Regulator of G protein signaling 10: a design review of a two-helix minibinder

The target is Regulator of G protein signaling 10, which speeds GTP hydrolysis by G protein alpha subunits; the chain shown here may be one domain of it. Both the structures and the outcomes below are computed, not measured, and no binding has been tested in the laboratory.

Target sequence: MEKINDGEGHPSSSHQTLKGTSKWAKSLESLLEDPEGVKRFREFLKKEFSEENVLFWLACEEFKKTQGKKQMQEKAKEIYMTFLSSKASSQVNVEGQSRLSETILETPHPLMFQKLQDQIFNLMKYDSYSRFLKSDIFLNHKKSEEQEENSPEAQTAAKRASRIYNT

Starting binder, 83 residues: MKKIEIDVSDLSDEELEELNEIMVEYYEKRIEKILAEKKMTPELRARYNRLLDYAQDRMMQVAEIFKAGKKNRKGKKVKFVIE

The two are predicted to dock like this:
Amino acid sequence: MEKINDGEGHPSSSHQTLKGTSKWAKSLESLLEDPEGVKRFREFLKKEFSEENVLFWLACEEFKKTQGKKQMQEKAKEIYMTFLSSKASSQVNVEGQSRLSETILETPHPLMFQKLQDQIFNLMKYDSYSRFLKSDIFLNHKKSEEQEENSPEAQTAAKRASRIYNT
Amino acid sequence: MKKIEIDVSDLSDEELEELNEIMVEYYEKRIEKILAEKKMTPELRARYNRLLDYAQDRMMQVAEIFKAGKKNRKGKKVKFVIE
């Protein structure tokens, strides 16, 4: 059995990195990796009164990066009180948050929110995200990107770069 | 799949917390390996979800034992699932 070293021998002249709305349309994962994408998606979710979903998801990502037991405890309690408690100001619609007792919040671990985070991701993926891609927020941004690509200024810069690097 | 019962009767709060961290770290590492796979097959997805359940179950077992207090740990065991 050999390790497959895949020398795909057909790069075009230079590979094209997905940018802007093309990256956002690839997947919800790709959207959430782009700060501008997150900004526009939050704007859309705010209009639909569901911004808490992406805020919860982002808070859980930040929680998994938190180092130190005390800092994890503080962050876990903050997430619970903001998003999961029956009295939460930004409560998200998930199943199983009742298993997060006060004792569990005192002994946090990196996976404690993962099942809930997966639920919210899937909720956004199969609902809000598809509507976002059809929204005026997304489509207007896409039109602006297309106008910039076809502008004389962008075409002049592309021509100059082509002359510099292709010759 | 293997199930190991760990007697926690004589563990201090600190030792019980360390045991919990070890068990959760075991599940974290296996989950990371699944997420690093090139393709998320239905079998890998099912195993991912089982590992999350096992980690949550350990968290709940340990939390119940903490809530009961040290004097009520006599005879208590934590079930650790290896998969």
């Amino acid at each position: 059995m050999e390790k497959i070293n895949d020398g795909e021998g057909h790069p075009s002249s230079s590979h094209q990195t997905l940018k802007g709305t093309s990256k956002w349309a690839k997947s919800l994962e790709s959207l959430l990796e782009d700060p501008e994408g997150v900004k526009r998606f939050r704007e859309f979710l705010k209009k639909e009164f569901s911004e808490e979903n992406v805020l919860f998801w982002l808070a859980c990502e930040e929680f998994k990066k938190t180092q130190g037991k005390k800092q994890m405890q503080e962050k876990a309690k903050e997430i619970y009180m903001t998003f999961l408690s029956s009295k939460a100001s930004s409560q998200v619609n998930v199943e199983g948050q009742s298993r997060l007792s006060e004792t569990i919040l005192e002994t946090p671990h990196p996976l404690m929110f993962q099942k809930l985070q997966d639920q919210i991701f899937n909720l956004m993926k199969y609902d809000s995200y598809s509507r976002f891609l059809k929204s005026d927020i997304f489509l207007n941004h896409k039109k602006s990107e297309e106008q910039e690509e076809n502008s004389p200024e962008a075409q002049t810069a592309a021509k100059r770069a082509s002359r510099i690097y292709n010759t | 799949m293997k199930k190991i019962e760990i007697d926690v009767s004589d563990l201090s709060d600190e030792e019980l917390e360390e045991l919990n961290e070890i068990m959760v770290e075991y599940y974290e590492k296996r989950i990371e390996k699944i997420l690093a796979e090139k393709k998320m097959t239905p079998e890998l997805r099912a195993r991912y979800n089982r590992l999350l359940d096992y980690a949550q179950d350990r968290m709940m077992q340990v939390a119940e034992i903490f809530k009961a207090g040290k004097k009520n740990r006599k005879g208590k065991k934590v079930k650790f699932v290896i998969e």

The starting design lays two helices against the target. From helix 1, Glu17 forms a salt bridge with target Lys69, Val24 rests on His109, Glu28 lies along Pro110 and Leu111, and Ile31 also meets Leu111. Helix 2 carries more of the contact. Its Tyr48 hydrogen-bonds to Asp118, Leu52 covers Gln114 and Lys115, Asp53 pairs with Lys115, and Asp57 pairs with Arg99. Gln56 sits over Arg99, while Met59 reaches Ile104, His109 and Met112. Near the end of the helix, Ala63 touches Thr103 and Ile104, and Phe66 touches Thr107. The surface is therefore mixed: basic residues beside nonpolar ones. This design is the first reference.

The first mutant is M59R + A63Y, on the helix 2 face that meets Ile104. It is far less likely to bind, by the model, and the reference stays. Met59 and Ala63 both make nonpolar contacts in the reference, but the mutant has no placement reliable enough to read new ones. A plausible reason is that Arg59 brings charge, and Tyr63 bulk, to a spot filled by uncharged side chains; the pair does not show which matters more.

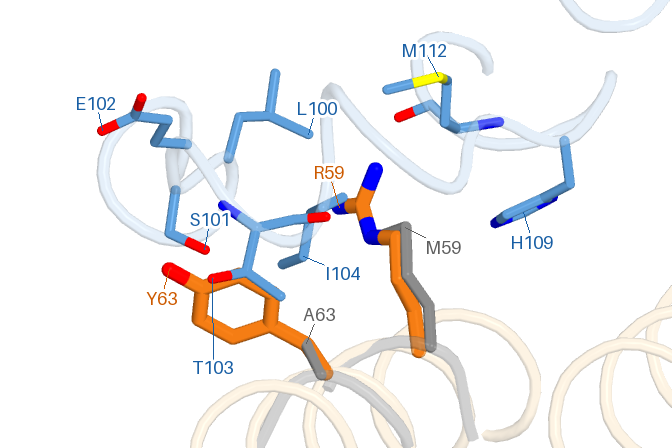
Close-up of M59R + A63Y laid onto the earlier design's pose, with the old side chains gray, the new ones orange and target residues including Ile104, His109 and Met112 blue. Dashes in these pictures mark polar contacts in a single prediction; only those that persist from model to model count as bonds in the text.

Next comes Q56L + M59I, one helical turn apart on helix 2. This mutant strongly outperforms the reference in silico and replaces it. Gln56 touches only Arg99, whereas Leu56 reaches Arg99, Leu111, Met112 and Lys115. Ile59 keeps only His109 from Met59's contacts. The binder also shifts: Asp53 now pairs with Arg99 as well as Lys115, while some helix 1 packing is lost. The likely gain is a nonpolar side chain at 56 beside Leu111 and Met112, though the two mutations are not separated.

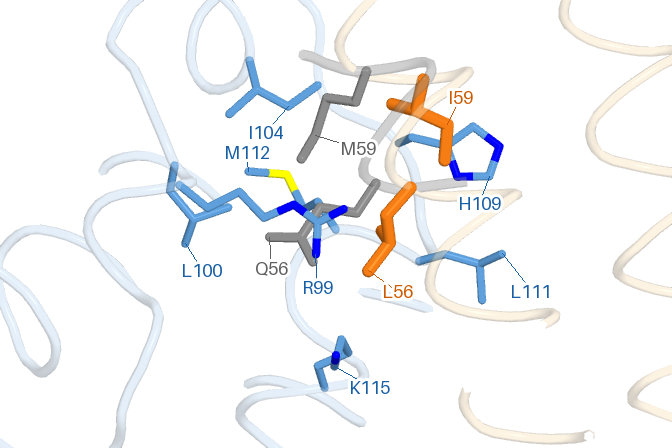
Close-up of Q56L + M59I with target residues including Arg99, His109, Leu111, Met112 and Lys115.

L52F + L56V then changes two neighboring leucines on helix 2. The outcome is a large predicted loss, so the reference remains. There, Leu52 covers Gln114 and Lys115, and Leu56 covers the Arg99, Leu111, Met112 and Lys115 patch. No dependable arrangement emerges for the mutant. Both new residues are nonpolar, so size is the likelier issue: Phe is larger than Leu, and Val is smaller.

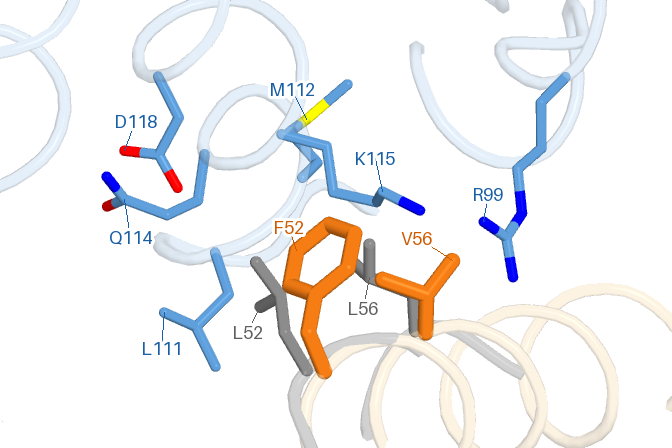
Close-up of L52F + L56V laid onto the earlier design's pose, with target residues including Arg99, Leu111, Met112, Gln114 and Lys115.

L52D + K67Y pairs the same Leu52 with a lysine near the end of helix 2. By the model this mutant is far less likely to bind, and it is set aside. In the reference, Lys67 hydrogen-bonds to Thr103 and packs against it. The mutant's own contacts cannot be read with confidence. Asp52 would replace a nonpolar side chain with a charged one, which may contribute, but the share owed to Tyr67 is unknown.

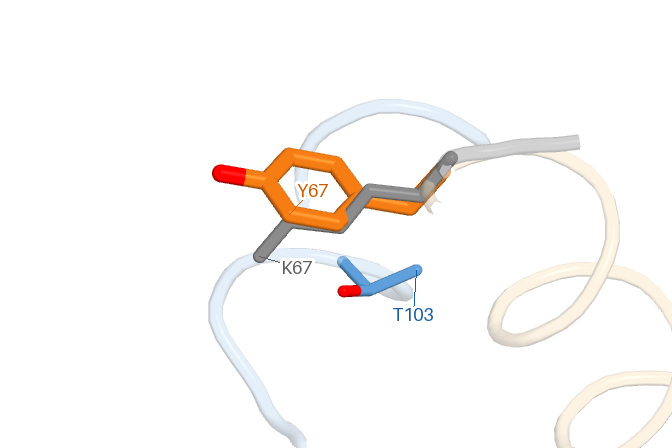
Close-up of K67Y with target residue Thr103.

In L52S + L56F, position 52 becomes small and polar while 56 becomes aromatic. The mutant underperforms by a wide margin in silico, leaving the reference in place. Again the model offers no trustworthy pose, so only the lost contacts are known: Leu52 on Gln114 and Lys115, and Leu56 on its four-residue patch. Ser probably gives up nonpolar coverage, and Phe may be too bulky.

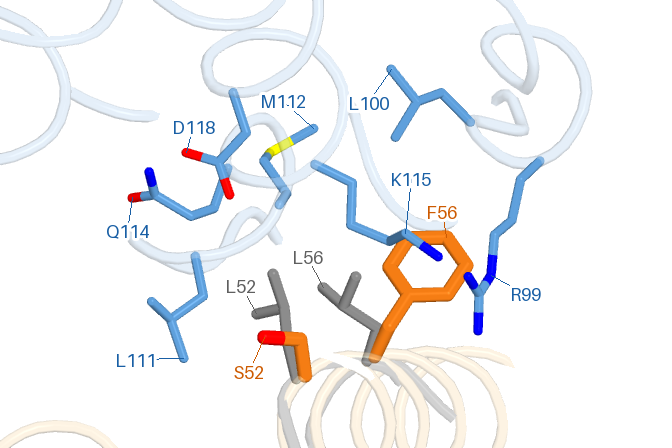
Close-up of L52S + L56F laid onto the earlier design's pose, with target residues including Arg99, Leu111, Met112, Gln114 and Lys115.

Y48R + L52V works at the start of the helix 2 interface. It is about as likely to bind as the reference, by the model, and is not carried forward. Tyr48 hydrogen-bonds to Asp118; Arg48 forms a salt bridge with that same acid and packs against Gln114. Val52 moves from Gln114 and Lys115 to Leu111. The pose shifts, costing the Glu17 salt bridge with Lys69 but adding a Glu28 hydrogen bond to His109. These exchanges may roughly cancel, with Arg's positive charge well matched to Asp118.

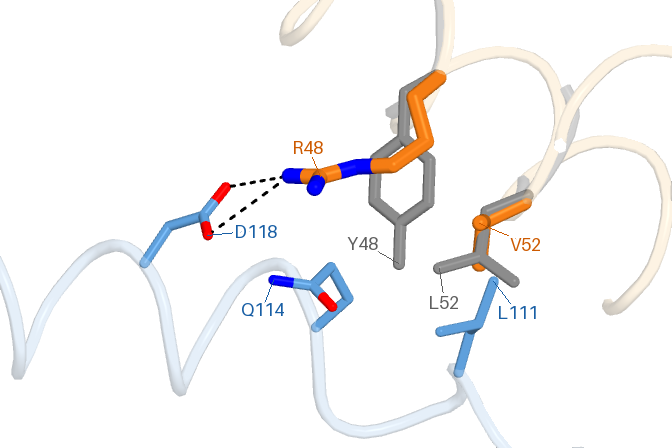
Close-up of Y48R + L52V, with the old binder laid onto the new pose and target residues Leu111, Gln114 and Asp118.

D53F + L56D swaps the character of two positions, acid to aromatic and nonpolar to acid. This mutant is far less likely to bind, by the model; the reference holds. Asp53 there forms salt bridges with Arg99 and Lys115, and Leu56 packs across the neighboring patch. No settled pose shows what replaces them. Phe53 cannot supply the negative charge that faces two basic residues, a probable part of the loss.

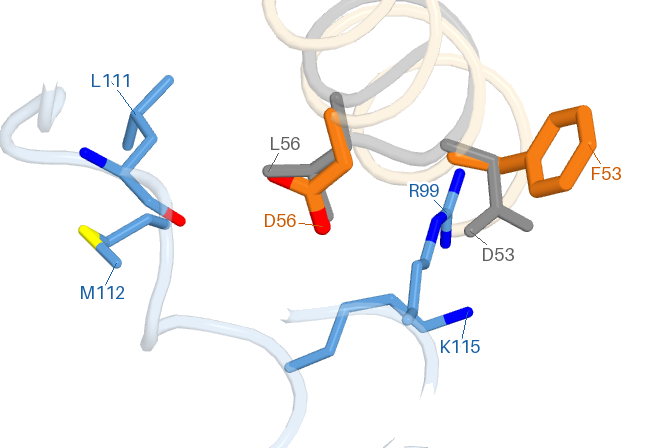
Close-up of D53F + L56D laid onto the earlier design's pose, with target residues Arg99, Leu111, Met112 and Lys115.

A55T + D57H sits in the middle of helix 2. It falls far behind the reference in silico and is dropped. Ala55 only grazes Leu111, and Thr55 only grazes His109, so little changes there. Asp57, however, gives up its salt bridge with Arg99, and His57 finds no lasting contact. Glu28 gains contact with His109, but Leu56 loses Leu111. The missing acid opposite Arg99 is the most visible candidate for the loss, though Thr55 is not excluded.

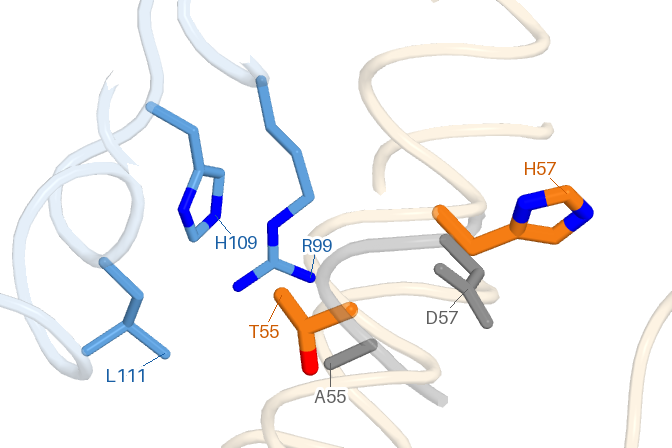
Close-up of A55T + D57H with target residues Arg99, His109 and Leu111.

D53F + L56Q returns to the Asp53 and Leu56 pair, this time with a neutral polar residue at 56. Once more the predicted loss is large, and the reference is kept. The same salt bridges and nonpolar packing are at stake, with no reliable new pose. Gln56 is also the starting design's residue, so suspicion leans toward Phe53 and its missing charge, without proof from an isolated mutation.

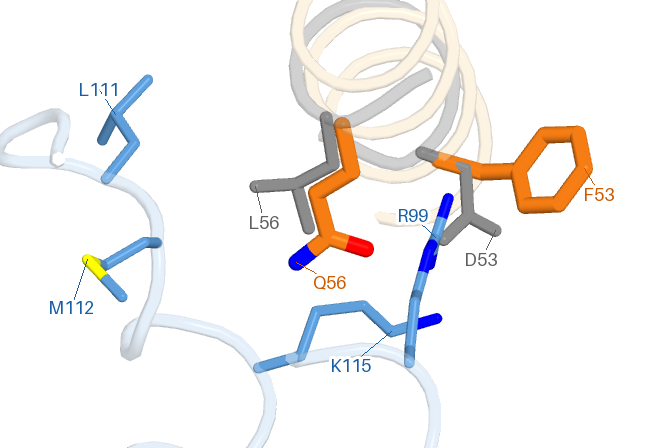
Close-up of D53F + L56Q laid onto the earlier design's pose, with target residues Arg99, Leu111, Met112 and Lys115.

N20M + R45E changes one residue on each helix. The mutant outperforms the reference in silico and becomes the new one. Asn20 makes no steady contact, while Met20 packs on His109. Residue 45 has no steady contact as either Arg or Glu, so the contacts say nothing about its contribution. A larger nonpolar side chain on helix 1 probably helps.

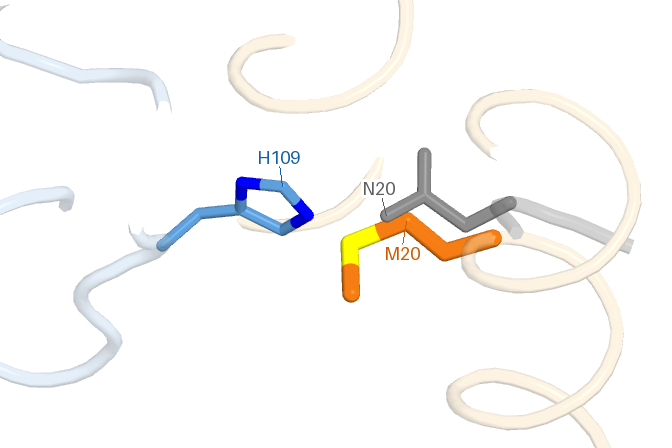
Close-up of N20M with target residue His109.

E17Q + L52I tests a charge on helix 1 and a change of shape on helix 2. It is less likely to bind, by the model, so the reference is unchanged. Gln17 loses the salt bridge with Lys69, whereas Ile52 still packs on Gln114 and Lys115. Loss of charge at 17 is a possible reason, but the pair leaves it unsettled.

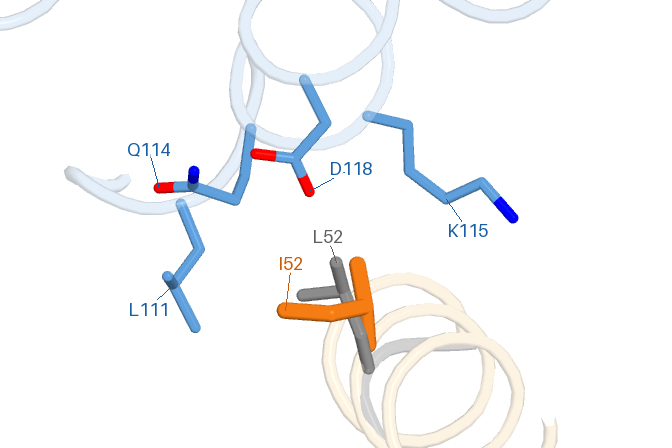
Close-up of L52I with target residues Leu111, Gln114, Lys115 and Asp118.

D53N + L56V makes two more modest replacements at positions 53 and 56. Even so, the mutant strongly underperforms in silico, and the reference stays. Asn53 keeps a hydrogen bond to Lys115 but not the salt bridge. Val56 merely brushes Leu111 and Lys115, where Leu56 packs firmly on both and on Met112. Helix 1 gains contact with Pro110 as the pose shifts. Lost charge and a shorter side chain both fit the result.

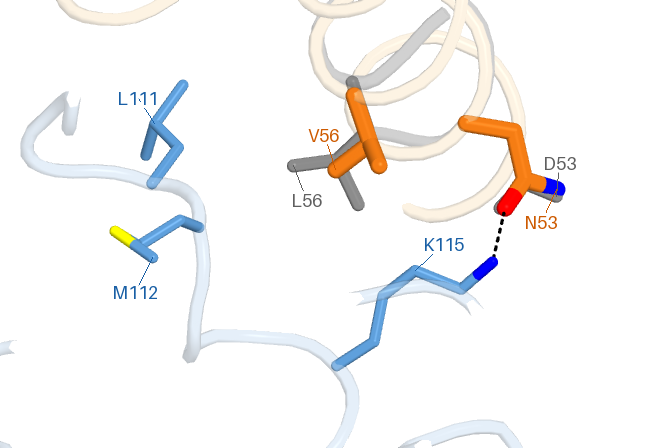
Close-up of D53N + L56V with target residues Leu111, Met112 and Lys115.

E28P + L35F places both mutations on helix 1. By the model it is far less likely to bind, and it goes no further. Glu28 packs on Leu111; Leu35 lightly touches Met1, Glu2 and Lys3 at the target's beginning. The mutant's placement is too uncertain to interpret. Proline disfavors the middle of a helix, which probably hurts here, though Phe35 is untested alone.

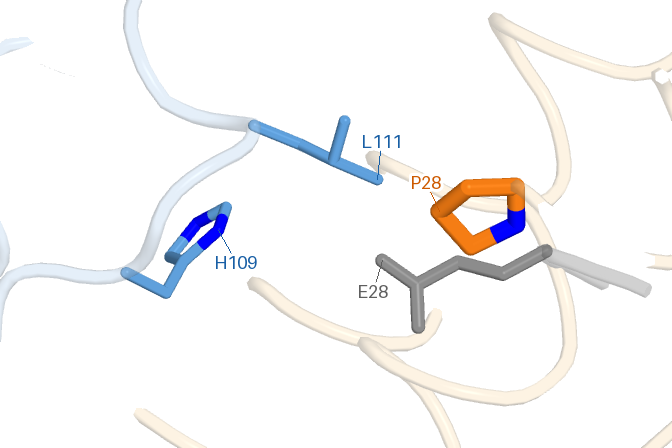
Close-up of E28P with target residues His109 and Leu111.

E17K + M60L reverses the charge at 17 and reshapes a nonpolar residue on helix 2. The prediction is essentially level with the reference, which is retained. Lys17 loses the salt bridge with Lys69, as expected between like charges. Leu60 keeps Met60's contact with Ile104 and adds Arg99, while Leu56 loses Leu111. The gain at 60 may offset the loss at 17.

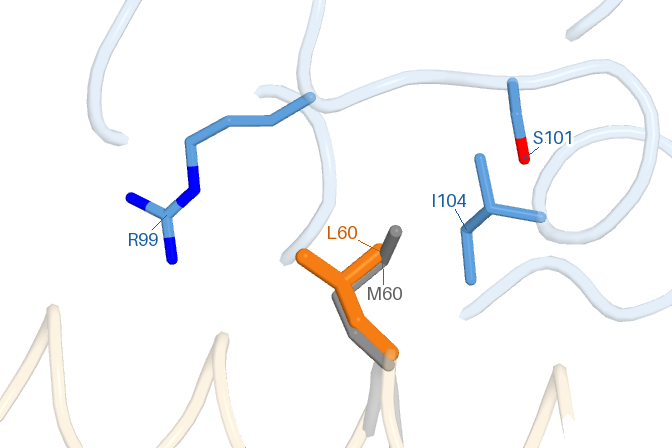
Close-up of M60L with target residues Arg99, Ser101 and Ile104.

V24L + F66K enlarges a helix 1 side chain and puts a charge near the end of helix 2. This mutant is more likely to bind, by the model, and becomes the reference. Val24 only skims His109 and Leu111; Leu24 packs properly on His109. Phe66 has no steady contact in the preceding reference, while Lys66 hydrogen-bonds to Thr107 despite lying near the like-charged Lys69. Leu56 loses some packing, yet Met20 gains Thr107 and Ile59 gains Met112. The added contacts plausibly outweigh the losses, but credit cannot be divided.

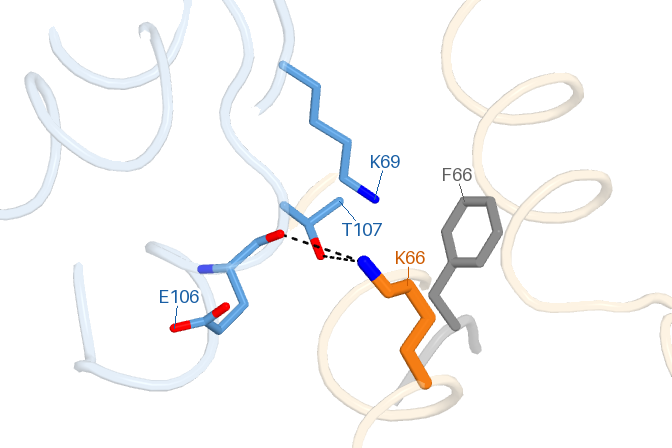
Close-up of F66K with target residues Lys69, Glu106 and Thr107.

That last mutant is the overall best, and it is predicted to be far better than the starting design. It carries N20M, V24L, R45E, Q56L, M59I and F66K, and its modelled interface is confident.

Final binder: MKKIEIDVSDLSDEELEELMEIMLEYYEKRIEKILAEKKMTPELEARYNRLLDYALDRIMQVAEIKKAGKKNRKGKKVKFVIE

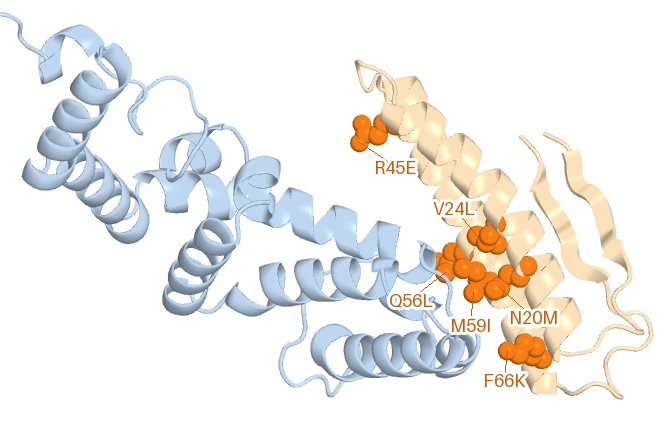
The whole final complex, with the target pale blue, the binder pale orange and the side chains that differ from the start shown as orange spheres.

What this target wants, as far as the predictions favor anything, is a helix 2 that alternates acids with nonpolar side chains. Keep Asp at 53 and 57, facing Arg99 and Lys115: every mutant that removes either acid fares far worse, though always alongside another mutation. Keep Leu at 56; Val, Phe, Asp and Gln all appear in much weaker mutants, again never alone. At 52, favor a medium-sized nonpolar residue. Leu is the safest choice, Val is tolerated beside Y48R, and Phe, Asp and Ser accompany large losses.

Position 48 should answer Asp118, through Tyr's hydrogen bond or Arg's positive charge. Ile suits 59, near Ile104, His109 and Met112, while Arg there with Tyr63 looks unfavorable. Lys67 and Lys66 can engage Thr103 and Thr107. On helix 1, Met20 and Leu24 offer useful nonpolar contact around Thr107 and His109, and proline at 28 is best avoided. Glu17 complements Lys69, but its importance is unsettled, since losing that salt bridge accompanies both a worse result and a level one. The benefit of Glu45 remains unexplained by contacts.